Q: How does this starting design, a 94-residue minibinder, sit on its target, a helix-turn-helix protein from Williamsia limnetica?

Target: MRGFDREALTAARERKQWSPARLAREAQIGLSTIRSWEAGTRAPEPDNLAKVAGVLGVSMDALISPRPGGPTLADRRILVGLTQPQLGLRTGLSTTSIGALERAEIRLTEERARRIAEALQLTVAEVNDAYRAARQRADDVP

Starting design: MLTPEEREAKRREIRKIRRQMQRLDDAYSQRQEKLYRQAEALEKAIRRGINPEEARRQLREVYRLQQRYNREYDQSFRELRRELEENRRALRQS

Here is the predicted structure of the unmutated complex.
């Protein structure tokens, strides 16, 4: 995932004086997975990172670097702790549609904006703003 | 190194592919929204006890159609996205 801050994860775990093995047990995530995240060899999925944030008592935005220029739809979904398929299930949209919307490759209709806003606990305005941020980047590609 | 004419050809192809993506999505979204509303109505009937066994049977058919449309959409969209990325990559390297 974009923006994962592995050093923030390590710092949060060390502040609780937990070993990686203890974090793995508390979050019900494999130890090798936790070690790969902290080593930077693998980035977490948002739902697994949300489990870890929960047991560490930190918010997701403590473990994810903010995007300059404001969050995209992908950033908003990640901060809620949802994978693309999980957002798809909540909105009735396919995983492909979620990915295409996050890349601004297809139109964000009013109906889709309302469903996404409900699923992410955002206003429709916030969803539209996040979509426009990705659309601006897509339009700037040569 | 792309010539100016070759760069413009790549830009035209990108615009064509984006229009194709939008047409594919417009057709898909109409069917998906219709099925979504049908599922809502059937779920409501089940909650109210109005012909619930028949409503459950119809709901299973709605889900089957959703899955079929999703698979068809996924296949077609991935092909268009692959072509889009090829053209964008060529422009970035020039």

A: Two helices lie against the target. On the first, D25 and D26 form salt bridges with target R112 and R107, respectively, and Y36 rests against target G92 and R115. On the second, F77 covers target T96, A100 and I106, D74 hydrogen-bonds to target T96, and R81 pairs with target E105. All structures and outcomes here are computed predictions, untested by experiment.

Q: Does binding rise after the binder changes R7→F and R88→A?

A: No, predicted binding stays about flat, and the starting design remains the parent. R7 only grazes target P142, while F7, R88 and A88 hold no lasting contact. Binder R18 also loses its hydrogen bond to the backbone of target A104, with no evident net cost.

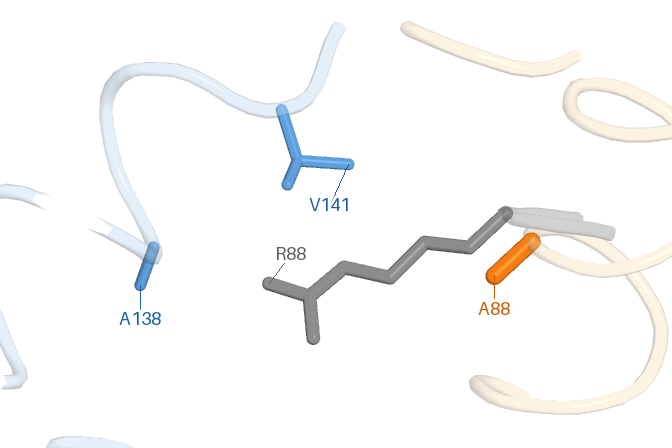
R88→A near target A138 and V141, with the old side chain gray, the new one orange and target residues blue. These views use one predicted model apiece and draw its polar contacts as dashes; only those that persist from model to model count as bonds in the text.

Q: Is the binder improved by D25→E and Y73→F?

A: It appears not; modelled binding worsens. E25 keeps the contacts with target R112 and I106 and adds a hydrogen bond to target S97. On the second helix, F73 keeps target T96 but loses S97. The longer acid or the missing hydroxyl may spoil the fit.

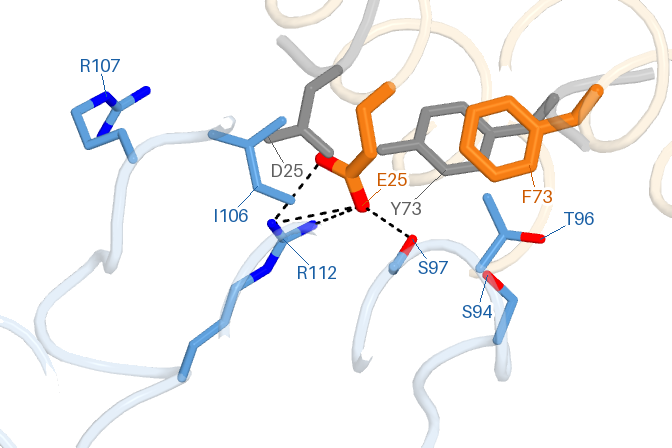
D25→E and Y73→F with target T96, S97, I106 and R112.

Q: Would you expect D25→W and F77→I to help engage the target?

A: No, they should greatly hinder it, and no reliable pose emerges. Tryptophan cannot replace the salt bridge to target R112, and isoleucine probably covers target T96, A100 and I106 less well than a flat ring.

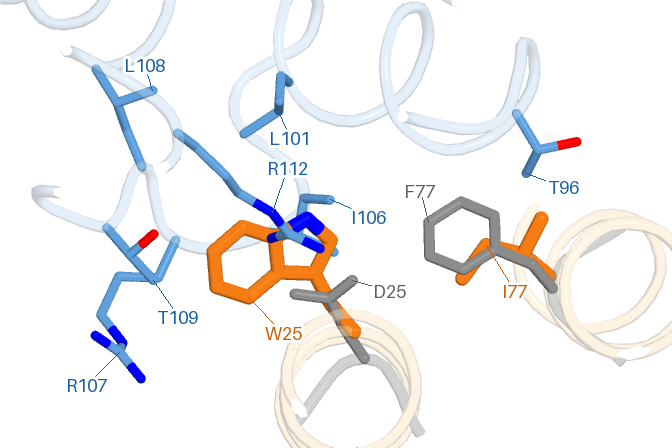
D25→W and F77→I laid onto the parent's pose, near target T96, I106 and R112.

Q: How should the design with D25→G and Y28→W rank against the parent?

A: Far below it in predicted binding, with no clear placement. Glycine removes the charge facing target R112 and may loosen the first helix. Y28 only brushes target S94, S97 and R112, and the larger ring's own effect is unknown.

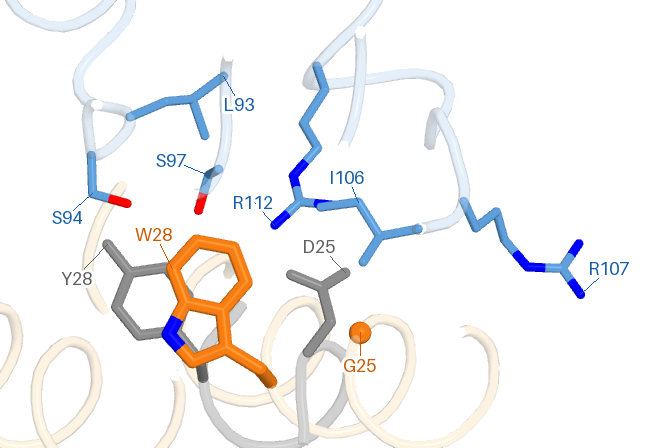
D25→G and Y28→W with target S94, S97, I106 and R112.

Q: Does binding rise after S29→Y and R81→Y?

A: No, it is predicted to fall, and the binder sits differently. In the parent, S29 skims target R112 and R81 pairs with target E105. Now Y29 meets target L31 and Y81 meets target E14. Added bulk or the lost salt bridge may disfavor the original placement.

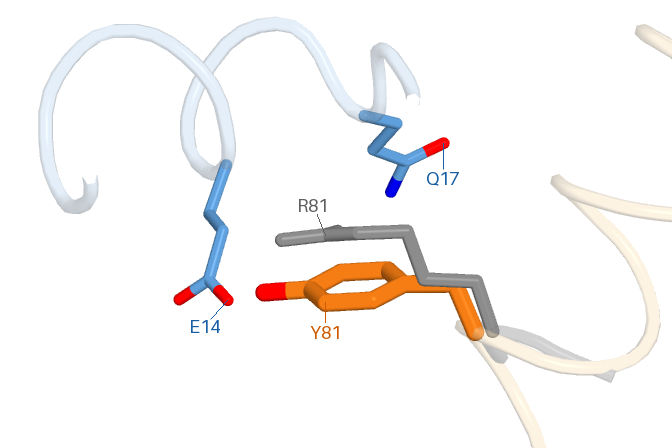
R81→Y near target E14 and Q17, with the parent laid onto this design's pose.

Q: Is the binder improved by E33→M and F77→V?

A: It appears not; computed binding is far worse and the pose uncertain. Methionine removes a first-helix acid lying close to target E111, which might ease repulsion, but valine probably leaves much of the patch around target A100 uncovered.

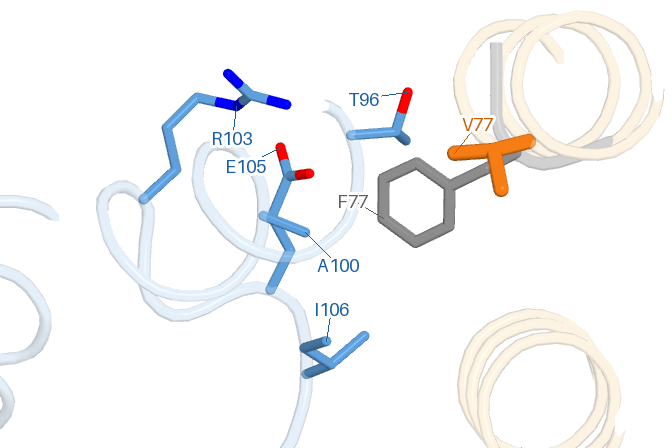
F77→V with target T96, A100 and I106.

Q: Would you expect Y36→E and F77→N to help?

A: No, engagement should suffer badly, and no convincing arrangement appears. Two rings go at once, one from target G92 and R115, the other from target T96, A100 and I106. Smaller polar side chains presumably cannot replace that packing.

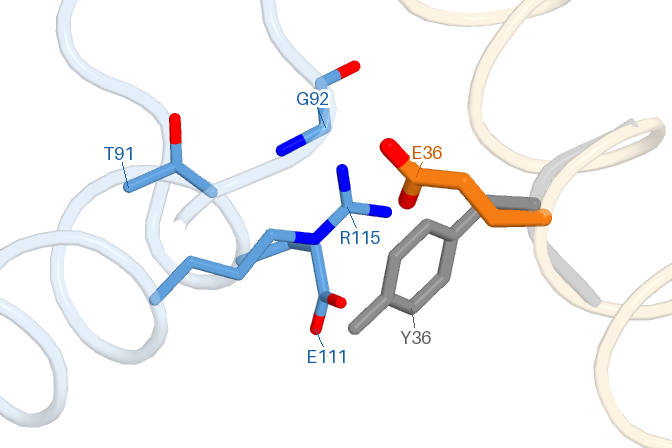
Y36→E laid onto the parent's pose, near target G92, E111 and R115.

Q: Where does the design with R18→N and R81→Y rank?

A: Far below the parent in modelled binding, without a dependable pose. R18, on the first helix, bonds to the backbone of target A104, but an earlier design loses that bond harmlessly. Suspicion therefore leans toward losing R81's salt bridge with target E105.

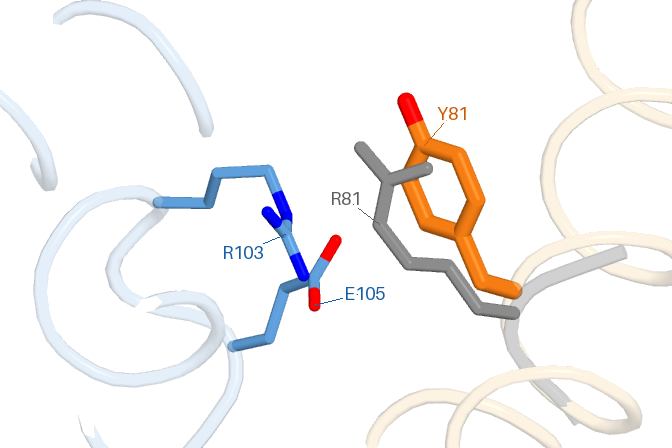
R81→Y laid onto the parent's pose, beside target R103 and E105.

Q: Does binding rise after D25→V and N70→F?

A: No, predicted binding falls steeply, leaving the new contacts unresolved. Valine cannot pair with target R112 and suits helices poorly. N70, on the second helix, lies against target S94, a polar spot that may not accommodate phenylalanine.

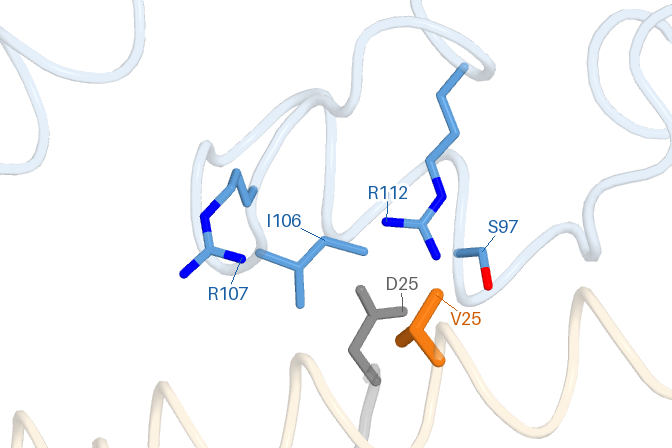
D25→V with target S97, I106, R107 and R112.

Q: Do D25→L and R81→P improve the binder?

A: It appears not; expected binding is much worse, with no settled pose. The charges that pair with target R112 and E105 both disappear, and proline may also distort the second helix where it meets the target.

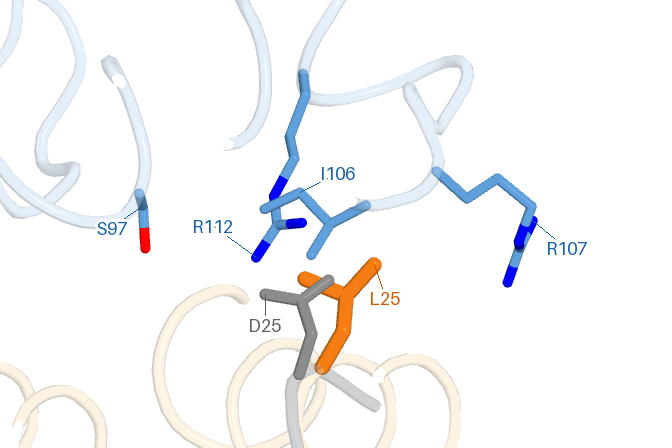
D25→L with target S97, I106, R107 and R112.

Q: Would you expect F77→N and L84→Y to help?

A: No, they should hinder engagement severely, and the binder cannot be placed reliably. L84, farther along the second helix, hardly reaches target E105, so losing F77's hydrophobic cover of target A100 and I106 seems the likelier cause.

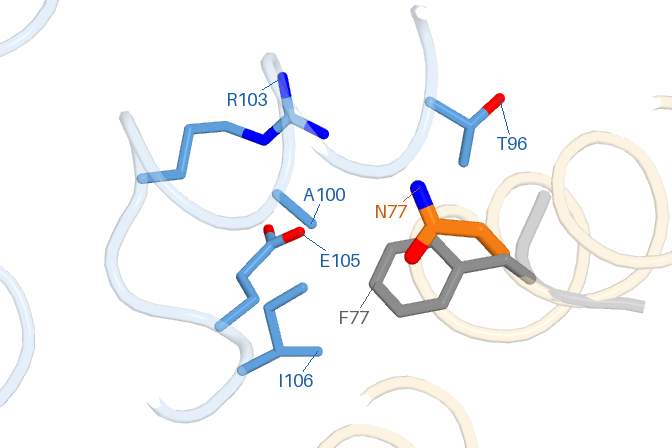
F77→N laid onto the parent's pose, near target T96, A100 and I106.

Q: How does the design with E33→Y and R88→H rank?

A: Far below the parent in computed binding, with no trustworthy pose. E33 lies against the like-charged target E111 and R88 has no stable partner, so the contacts do not explain so large a drop.

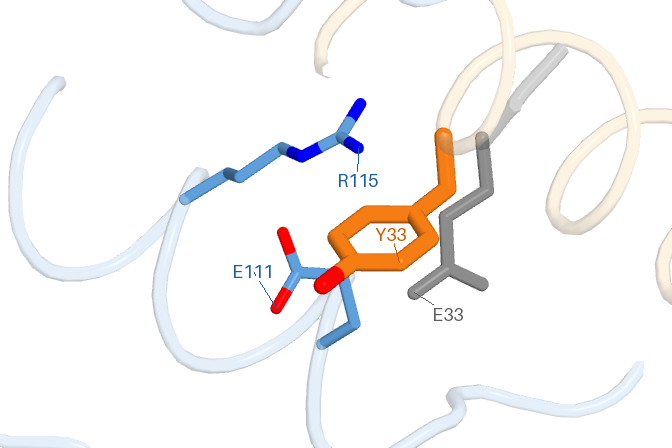
E33→Y laid onto the parent's pose, beside target E111 and R115.

Q: Does binding rise after I14→Q and D25→P?

A: No, it is predicted to fall sharply, and the placement is unclear. I14 has no regular contact to lose. Proline at 25 removes the salt bridge to target R112 and probably disrupts the first helix at the interface.

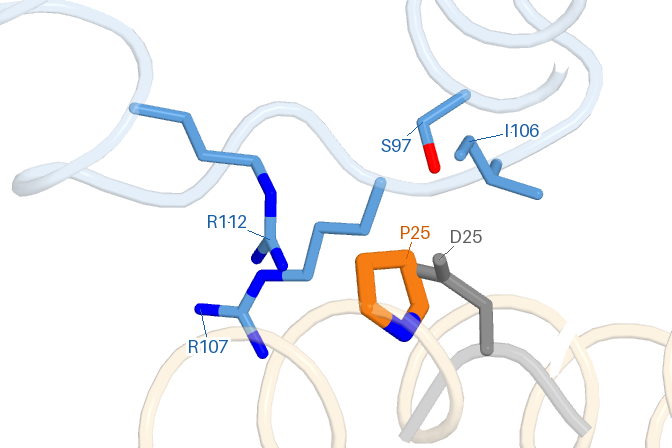
D25→P with target S97, I106, R107 and R112.

Q: Is the binder improved by E33→Y and Y36→L?

A: It appears not; modelled binding worsens greatly, with no credible pose. Leucine may cover target G92 and R115 less well than a ring. However, both designs with tyrosine at 33, the position beside target E111, fare badly, so either change could be responsible.

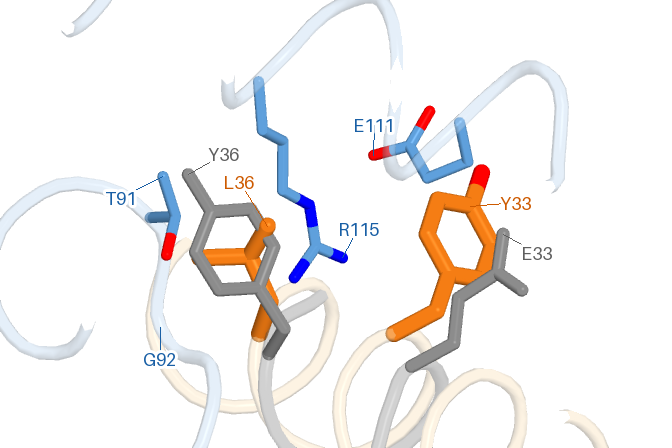
E33→Y and Y36→L laid onto the parent's pose, near target G92, E111 and R115.

Q: Would you expect S29→A and Y36→W to help?

A: Yes, they are predicted to help, and this design becomes the parent. Where Y36 meets target G92 and R115, W36 lies against target L93, E111, R112 and R115 and hydrogen-bonds to the backbone of target T91. Its broad ring and NH donor plausibly suit this mix of long side chains and accessible backbone. A29, like serine, only skims target R112, but it may steady the helix, so the credit cannot be divided. The gain comes despite R18 and Q22 losing their bonds to the target backbone, and Y73 losing touch with target T96.

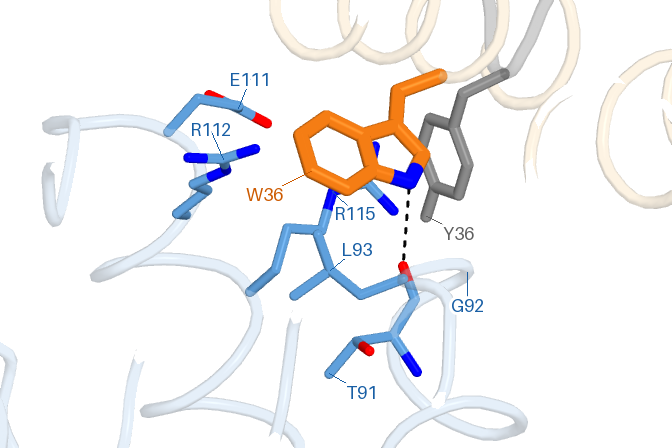
Y36→W with target T91, L93, E111, R112 and R115.

Q: How does adding Y73→F and D74→E rank against this parent?

A: Below it in predicted binding. The ring at 73 trades target S97 for T96. D74 hydrogen-bonds to target S94 and T96, whereas E74 merely rests on T96, suggesting that the extra carbon carries the acid out of position.

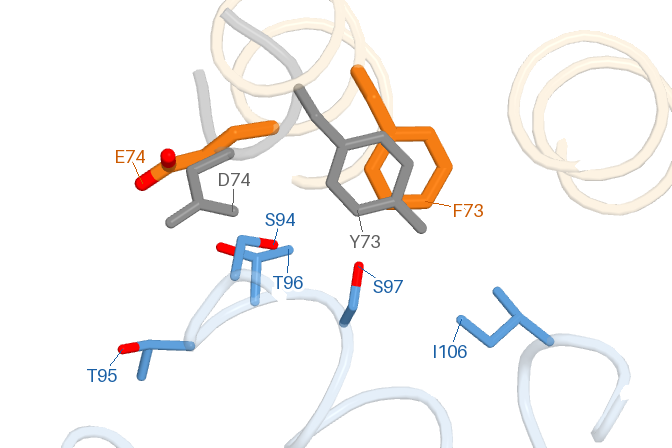
Y73→F and D74→E with target S94, T96 and S97.

Q: Does binding rise after Y28→A and W36→D?

A: No, computed binding falls and the pose shifts. Y28's hydrogen bond to the backbone of target S94 goes, as do all of W36's contacts, and neither replacement finds a steady partner. Binder D26 loses target R107, and new contacts, including a salt bridge from R18 to target D139, apparently do not compensate.

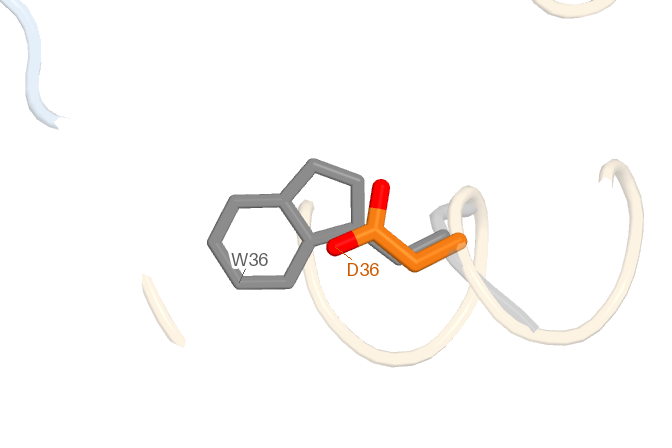
W36→D with the parent laid onto this design's pose, and no target residue near enough to draw.

Q: Is the binder improved by Q22→L and E79→P?

A: It appears so; predicted binding improves, and both changes pass into the new parent. Q22 has no lasting contact by now, while L22, on the first helix, lightly touches target E105 and I106, perhaps adding some hydrophobic cover. Neither residue at 79 engages the target, and proline usually strains a helix, so the contacts leave the gain largely unexplained.

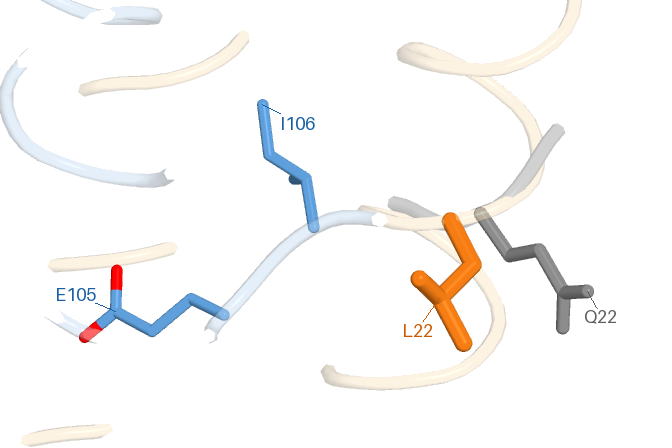
Q22→L with target E105 and I106.

Q: Would you expect E40→M and D74→E to help?

A: No, they should hinder engagement. E40, on the first helix, forms salt bridges with target R114 and R115 despite lying near target E111, while M40 holds nothing steadily. E74 again lacks aspartate's hydrogen bonds to target S94 and T96. W36 also loses its bond to target T91 and its contact with target L93. Gains such as L22 settling against target I106 seem insufficient.

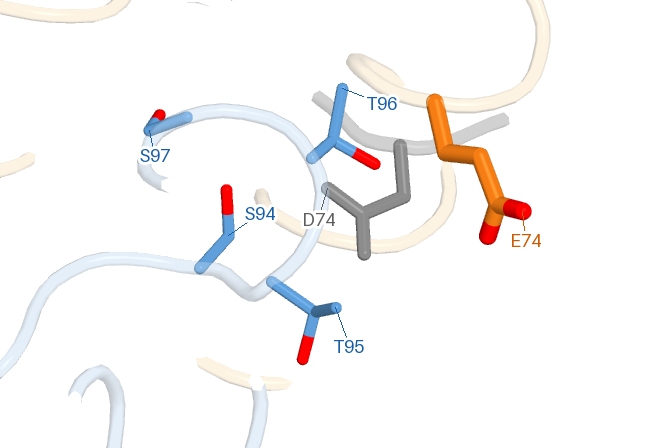
D74→E with target S94, T95, T96 and S97.

Q: Which design is best overall?

A: The one carrying Q22→L, S29→A, Y36→W and E79→P. Its predicted binding is far better than the starting design's, and its interface is modelled with confidence.

Final design: MLTPEEREAKRREIRKIRRQMLRLDDAYAQRQEKLWRQAEALEKAIRRGINPEEARRQLREVYRLQQRYNREYDQSFRPLRRELEENRRALRQS

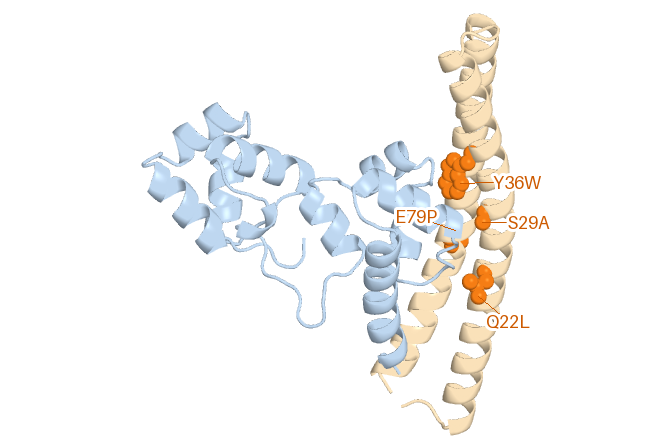
The final complex, with the target pale blue, the binder pale orange and side chains that differ from the start as orange spheres.

Q: What does this target want from a binder?

A: The predictions favor an aromatic anchor on each helix: tryptophan at 36, against target L93, E111, R112 and R115, and phenylalanine at 77, over target T96, A100 and I106. They also favor acids facing the target's arginines, with D25 at R112, D26 at R107 and E40 at R114 and R115, while binder R81 pairs with target E105. The target's stretch from G92 to T96 takes hydrogen bonds from binder Y28, Q32, N70, D74 and R78, and the short aspartate seems to fit better than glutamate at 74.

The predictions disfavor designs that replace D25 or R81, give up the ring at 36 or 77, or put tyrosine at 33. Because every change comes paired with another, each single-position preference remains an inference.